The target here is acylphosphatase, a small enzyme that hydrolyses acyl phosphates, and the binder is a nanobody of 126 residues. Every structure described is a model, and every effect on binding is a computed judgement, drawn from how a structure prediction model scores the interface; nothing is measured.

Target sequence: MREMAAIVRGRVQGVWFRGWTRETARAIGATGWVRNLPDGTVEILAHGTDAQLDQLEAALWQGPPLARVTAIESRRADTDAPLPDFSVRR

Starting design: DVQLVESGGGLVQAGGSLRLSCAASGFTFSDYWMYWGRQAPGKGREWVSGISEDGVRTAYASSVKGRFTISRDNAKNTLYLQMNNLKPEDTALYYCVKLLIKPGQIPPPGANLLYWGQGTQVTVSS

Residues are numbered sequentially along each chain as shown. In the starting model, the nanobody sits across two helices of the target and a neighboring strand. From CDR1, Trp33 lies against target Trp61 and Gln62, while Tyr35 rests on Ala58 and Trp61 and its side chain hydrogen-bonds to the backbone of Ala58. Framework Trp47 covers Asp54, Glu57, Ala58 and Trp61. In CDR2, Ala59 touches Trp61 and Thr70, and Arg57 hydrogen-bonds to the backbone of Ala67 with the like charge of Arg68 close by. The long CDR3 reaches along the helices: Ile106 meets Trp20 and Glu23, Pro107 meets Thr24 and Ala27, Leu113 meets Ile28 and Gln55, and Leu114 meets Asp54 and Gln55.

The first variant makes three changes: Trp33Tyr in CDR1, and Thr58Ile and Ala59Leu in CDR2. It ranks higher than the starting design and becomes the working design. Leu59 now reaches Val69 and Ala71 as well as Trp61 and Thr70, whereas Tyr33 keeps Gln62 but gives up Trp61, and Ile58 has no steady contact. The broader nonpolar surface at position 59 may help, but the three changes arrive together and cannot be credited separately.

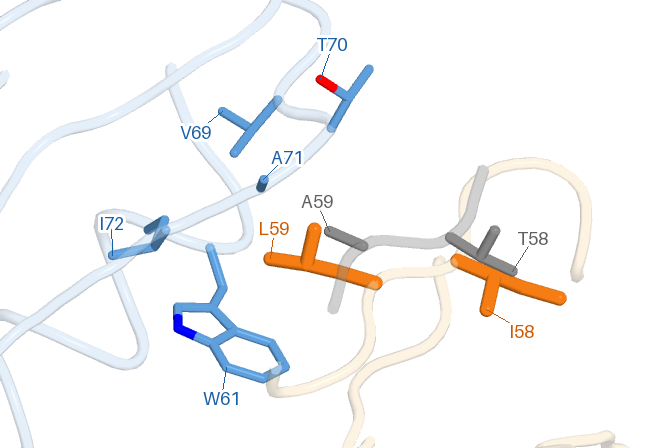
Ala59Leu and Thr58Ile, with the old side chains in gray, the new ones in orange and target residues Trp61, Val69, Thr70, Ala71 and Ile72 in blue. Here and below, any dashes link polar atoms that lie close in one sampled model; a bond that most other predictions lack is treated as absent in the text.

Next comes a single change in CDR3, Leu114Phe. Predicted binding is greatly reduced, so the working design stays as it is. Leu114 rests on target Asp54 and Gln55; with phenylalanine there, the model no longer places the complex with confidence. The larger, flat aromatic ring is perhaps too bulky for this spot.

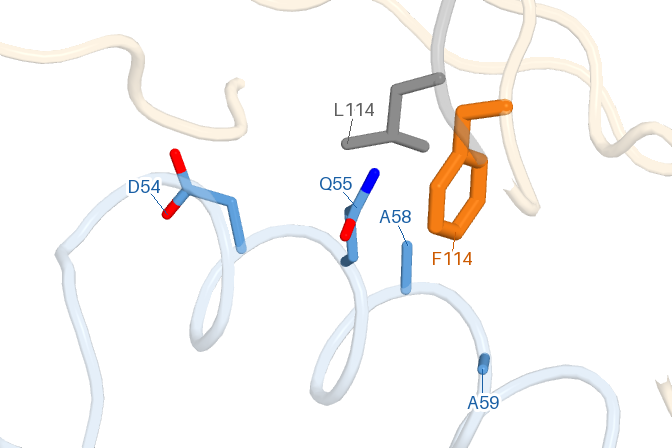
Leu114Phe beside target residues Asp54, Gln55, Ala58 and Ala59.

Another variant carries Ile101Thr, also in CDR3. Predicted binding is essentially unchanged, and the change is not carried forward. Ile101 only grazes target Gln62, and Thr101 has no steady contact at all. Elsewhere, Tyr35 loses Trp61, Trp47 loses Asp54 and Leu99 loses Gln62, yet the ranking hardly responds.

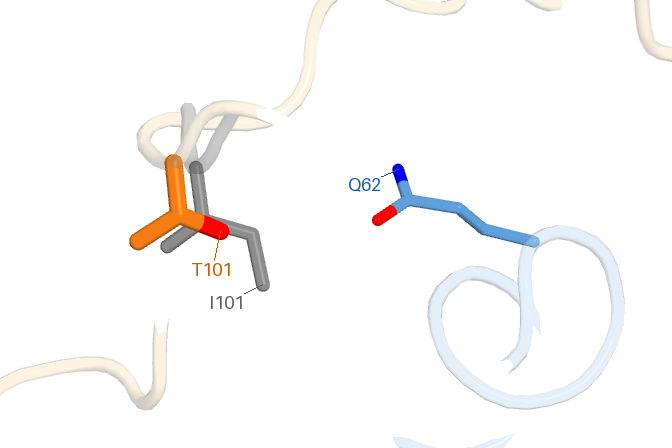
Ile101Thr beside target residue Gln62.

Ala111Leu is the change in the following variant, again in CDR3. The calculation neither favors nor disfavors it to any real degree, and the working design is kept. Both the old alanine and the new leucine merely brush target Gln55, so the extra bulk finds little new surface. Leu99 loses its contact with Gln62.

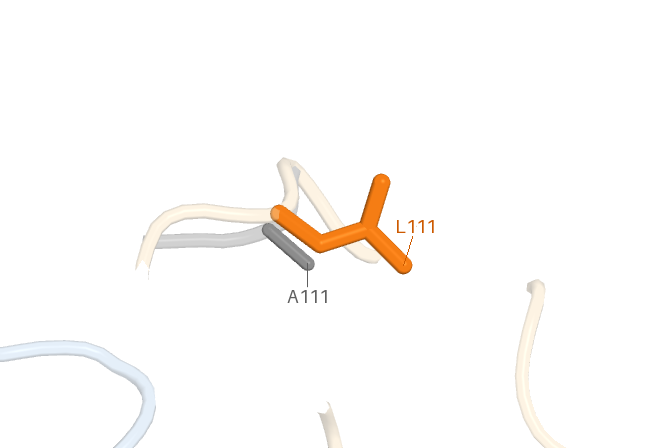
Ala111Leu, where no target residue is close enough to be drawn.

Three changes come together in the next variant: Tyr33Phe in CDR1, and Leu99Arg and Pro103Ala in CDR3. It ranks far lower, and none of them is kept. In the working design, Tyr33 and Leu99 both rest on target Gln62, which Pro103 just reaches. The variant has no trustworthy placement, so its new contacts cannot be read. Swapping a nonpolar leucine for a charged arginine may be part of the trouble, but the trial does not separate the three.

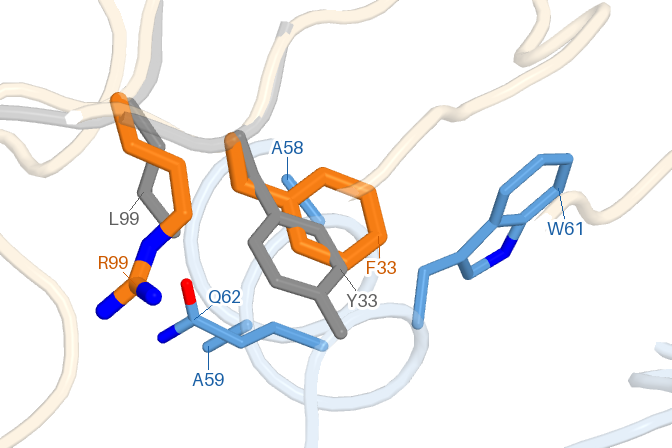
Tyr33Phe and Leu99Arg, with the variant laid onto the earlier design's pose, near target residues Ala58, Ala59, Trp61 and Gln62.

Glu53Gln, in CDR2, is tested alone. Predicted binding is unchanged, and the working design keeps its glutamate. Neither side chain makes a steady contact with the target, which fits the flat result: removing a charge here costs and gains nothing noticeable.

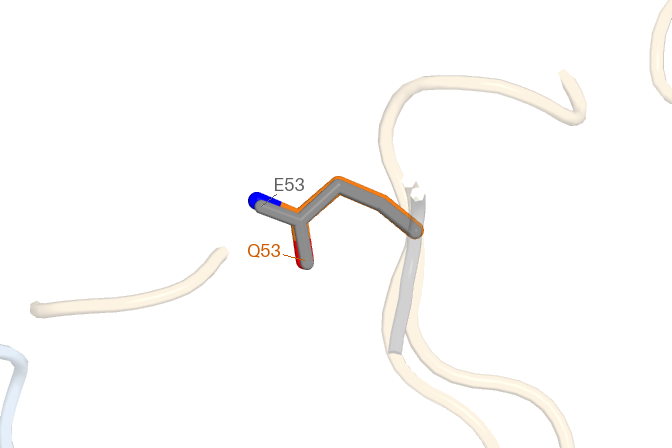
Glu53Gln, where no target residue is close enough to be drawn.

The next variant pairs Leu59Thr in CDR2 with Leu99Val in CDR3. The modelled interaction gets much weaker, and both leucines stay. Thr59 holds on to target Trp61 but loses Val69, Thr70 and Ala71, while Val99 only skims Gln62. Trp47 also lets go of Asp54. Both replacements are smaller than leucine, and lost nonpolar contact is a likely cause, though the two effects are not separated.

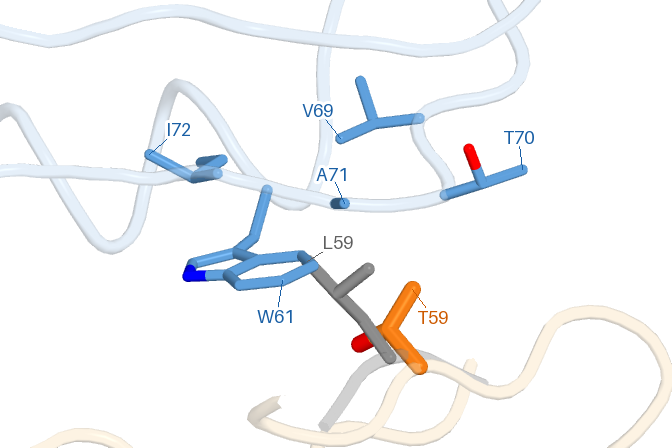
Leu59Thr beside target residues Trp61, Val69, Thr70, Ala71 and Ile72.

Ile101Thr and Ala111Leu now appear together in one variant. This pair ranks higher than the working design and replaces it. The contacts do not explain why: Thr101 still has no steady partner, Leu111 still just brushes target Gln55, and Tyr35 loses Trp61 while Leu99 loses Gln62. Since each change alone leaves the prediction about level, the gain belongs to the combination.

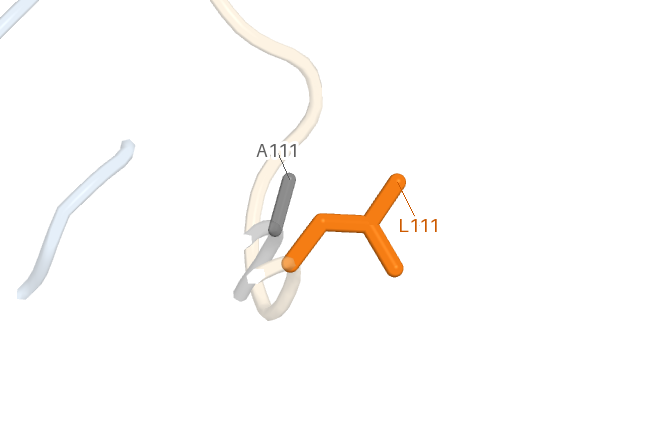
Ala111Leu, shown from the variant that also carries Ile101Thr, with no target residue close enough to be drawn.

Tyr33Ser in CDR1 is next combined with Val56Glu and Leu59Ala in CDR2. The calculation strongly disfavors this variant, and the working design stands. Some contacts are actually gained: Ser33 hydrogen-bonds to target Gln62, the backbone of Glu56 bonds to Arg68, Arg57 bonds to the backbone of Gln62, and Tyr35 touches Trp61. Ala59 keeps Trp61, Val69 and Thr70 but loses Ala71. Less side-chain bulk at 33 and 59 may outweigh the new polar contacts, but no single change can be blamed.

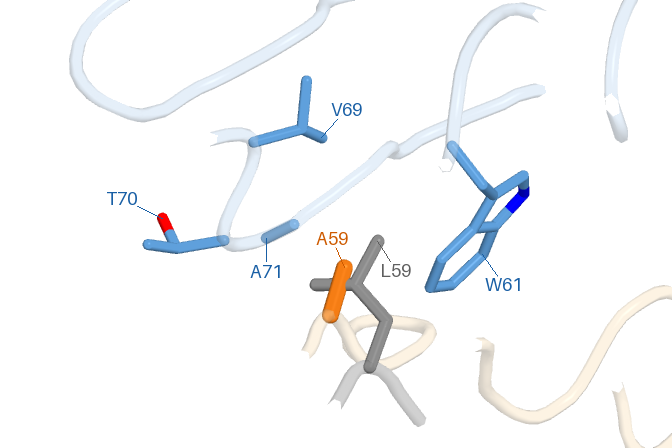
Leu59Ala beside target residues Trp61, Val69, Thr70 and Ala71.

A CDR3 variant follows with Pro103Ala, Asn112Phe and Leu113Ala. It ranks far lower and is set aside. In the working design, Leu113 lies against target Ile28 and Gln55 and its backbone hydrogen-bonds to Gln55, while Pro103 and Asn112 make only light contact with Gln62 and Gln55. The variant has no reliable pose to compare. Trimming Leu113 to alanine removes nonpolar bulk, a plausible but unisolated contributor.

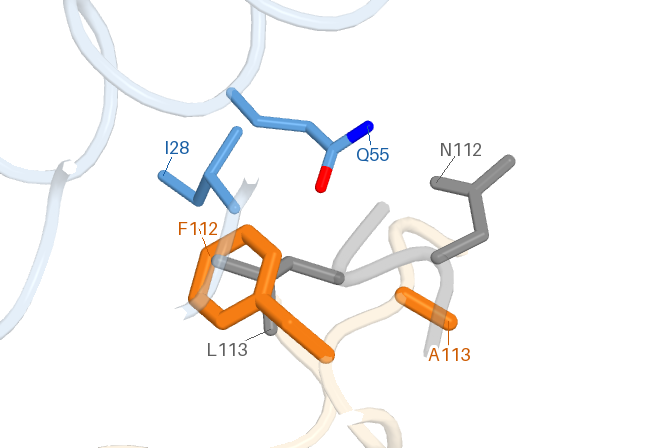
Asn112Phe and Leu113Ala, with the variant laid onto the earlier design's pose, near target residues Ile28 and Gln55.

Pro108Arg is a single change, also in CDR3. Predicted binding is greatly reduced, and proline remains. Before and after, residue 108 does no more than graze target Ala27, so the contacts leave this large drop unexplained.

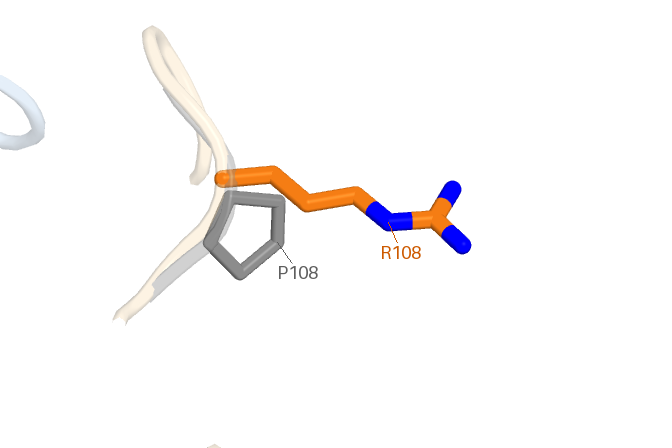
Pro108Arg, where no target residue is close enough to be drawn.

In CDR1, Tyr35Leu is tried by itself. Predicted binding is improved, and Leu35 joins the working design. The tyrosine's hydrogen bond to the backbone of target Ala58 disappears, but leucine rests on both Ala58 and Trp61. Around it, Tyr33 gains a hydrogen bond to the backbone of Trp61, and Leu99 now touches Ala58 and Gln62. A compact nonpolar side chain probably suits this largely nonpolar patch.

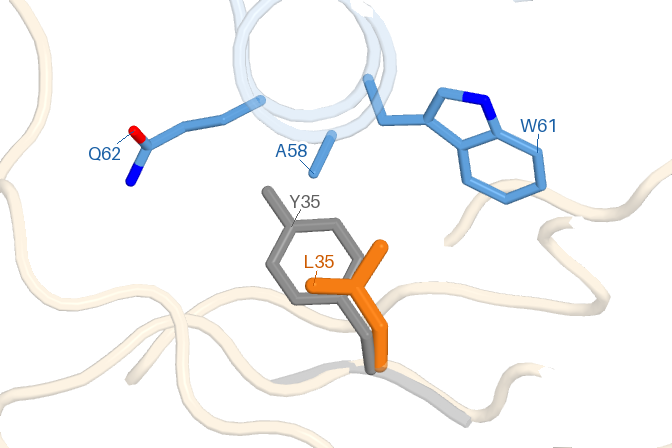
Tyr35Leu beside target residues Ala58, Trp61 and Gln62.

The next variant joins Leu59Phe in CDR2 to Gln105Phe and Ile106Leu in CDR3. It ranks far below the working design, which does not change. Phe59 keeps target Trp61 but loses Val69 and Thr70. Phe105 has no steady contact, and Leu106 trades Trp16 and Trp20 for Thr24 while keeping Glu23. Tyr33 loses its hydrogen bond to Trp61, and Leu35 and Trp47 both come away from that residue. More aromatic surface evidently does not guarantee more contact, but the loss cannot be assigned to one change.

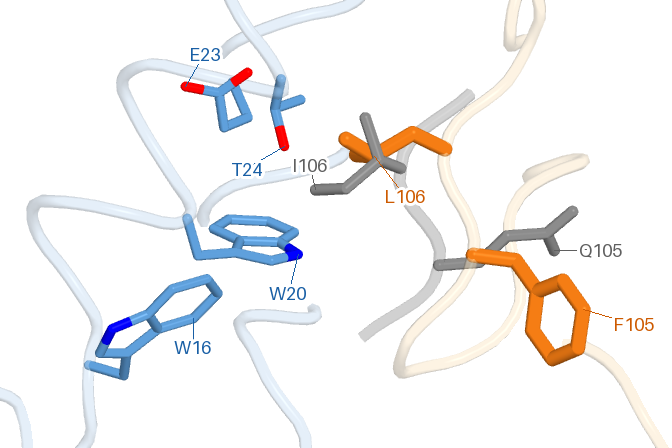
Ile106Leu and Gln105Phe beside target residues Trp16, Trp20, Glu23 and Thr24.

Position 35 changes again, this time alone, as Leu35Arg. The calculation strongly disfavors it, and leucine is retained. Leu35 rests on target Ala58 and Trp61; with arginine, the model finds no dependable arrangement. Placing a positive charge against this mostly nonpolar patch is a likely reason.

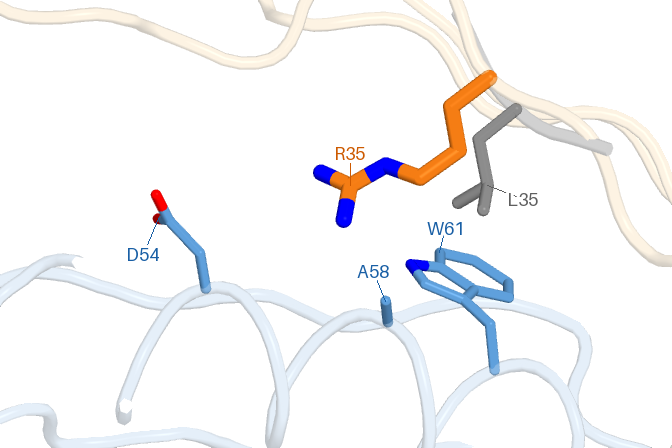
Leu35Arg beside target residues Asp54, Ala58 and Trp61.

Leu35Tyr in CDR1, Arg57Val in CDR2 and Gly110Val in CDR3 make up another variant. The modelled interaction becomes far weaker, and nothing is carried forward. Tyr35 regains its hydrogen bond to the backbone of target Ala58 but loses Trp61. Val57 removes the like charge near Arg68 yet only skims Arg68 and Val69, and Val110 loses the backbone-to-backbone hydrogen bond with Ala27. Tyr33, Leu99 and Pro107 each lose a contact too. The damage is broad, and its source is not isolated.

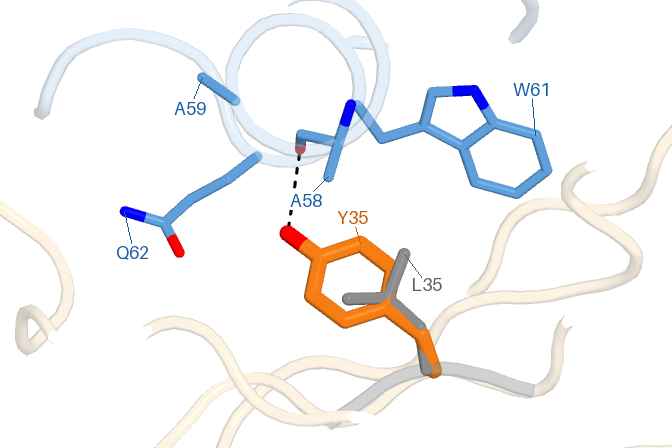
Leu35Tyr beside target residues Ala58, Ala59, Trp61 and Gln62.

Leu59Thr returns, now with Leu113Tyr in CDR3. This variant ranks far lower, leaving the working design in place. Thr59 keeps target Trp61 and Thr70 and hydrogen-bonds to the backbone of Val69. Tyr113 keeps its backbone bond to Gln55 but exchanges Ile28 for Ala59. Leu114 gains Ala58, while Gly110 loses its backbone bond with Ala27. Reduced nonpolar contact may matter more than the added hydrogen bond, though the two changes remain entangled.

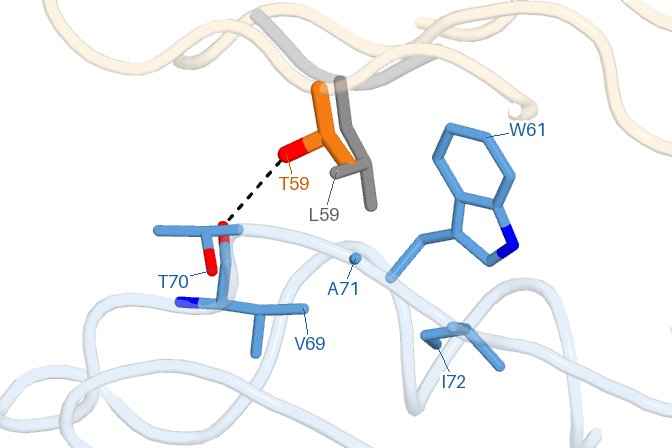
Leu59Thr beside target residues Trp61, Val69, Thr70, Ala71 and Ile72.

Tyr33Gln, Leu59Asn and Gly104Asp, one from each CDR, are combined in the next variant. Predicted binding falls sharply, and the working design holds. Gln33 still rests on target Gln62 but loses the hydrogen bond to the backbone of Trp61. Asn59 bonds to the backbones of Trp61 and Val69 and still touches Trp61 and Thr70. Asp104 grazes only Pro65, where glycine also brushed Trp20, Gly63 and Pro64. Extra polarity does not rescue the group, whose members cannot be judged singly.

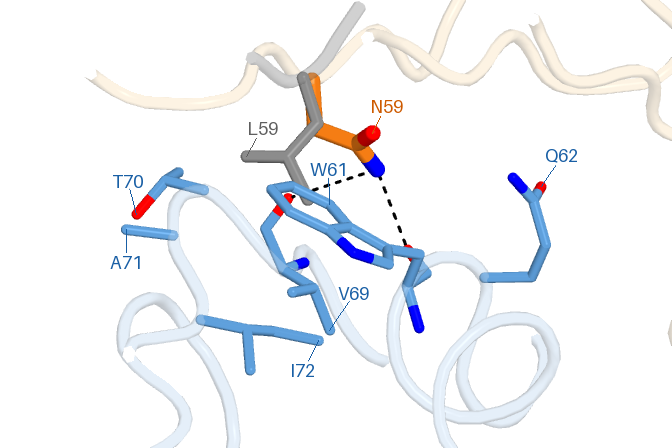
Leu59Asn beside target residues Trp61, Gln62, Val69, Thr70, Ala71 and Ile72.

The best design overall is therefore the one reached with Tyr35Leu, and it ranks far higher than the starting design. It carries Trp33Tyr, Tyr35Leu, Thr58Ile, Ala59Leu, Ile101Thr and Ala111Leu.

Final design: DVQLVESGGGLVQAGGSLRLSCAASGFTFSDYYMLWGRQAPGKGREWVSGISEDGVRILYASSVKGRFTISRDNAKNTLYLQMNNLKPEDTALYYCVKLLTKPGQIPPPGLNLLYWGQGTQVTVSS

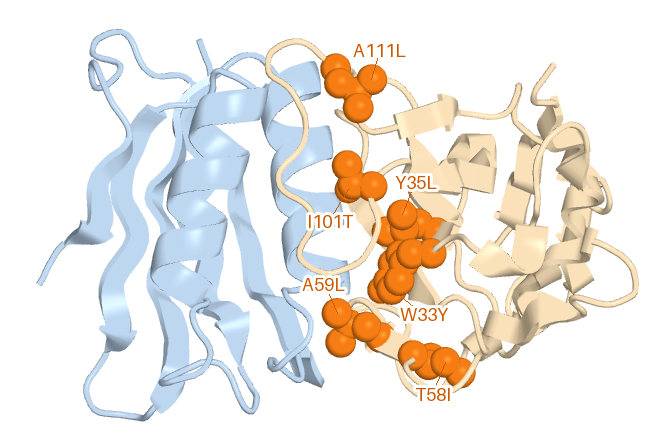
The whole final complex, with the target in pale blue, the binder in pale orange and the side chains that differ from the start as orange spheres.

What the predictions favor is a snug, mostly nonpolar surface around target Trp61 and Ala58, extended along the helices by CDR3. The clearest lesson is at binder position 35: leucine alone improves on tyrosine, and arginine alone is strongly disfavored. At 114, leucine is favored over phenylalanine, so added aromatic bulk is best avoided there. Pro108 is also worth keeping, since arginine ranks far lower, for reasons the contacts do not show.

Other preferences are more tentative. Leucine at 59 spans Trp61 and the strand at Val69 and Thr70; variants with threonine, alanine, phenylalanine or asparagine there all rank far lower, but always alongside other changes. Tyrosine at 33, leucine at 99 and 113, isoleucine at 106 and glycine at 110 have similar, equally entangled support. Trp47 covers much of the same patch but is never changed, so its importance is inferred only from its contacts. Thr101 and Leu111 are favored as a pair, not individually, while position 53 tolerates glutamate or glutamine equally. Overall, the predictions favor preserving well-fitted nonpolar contacts, and they caution against assuming that a new hydrogen bond will pay for losing them.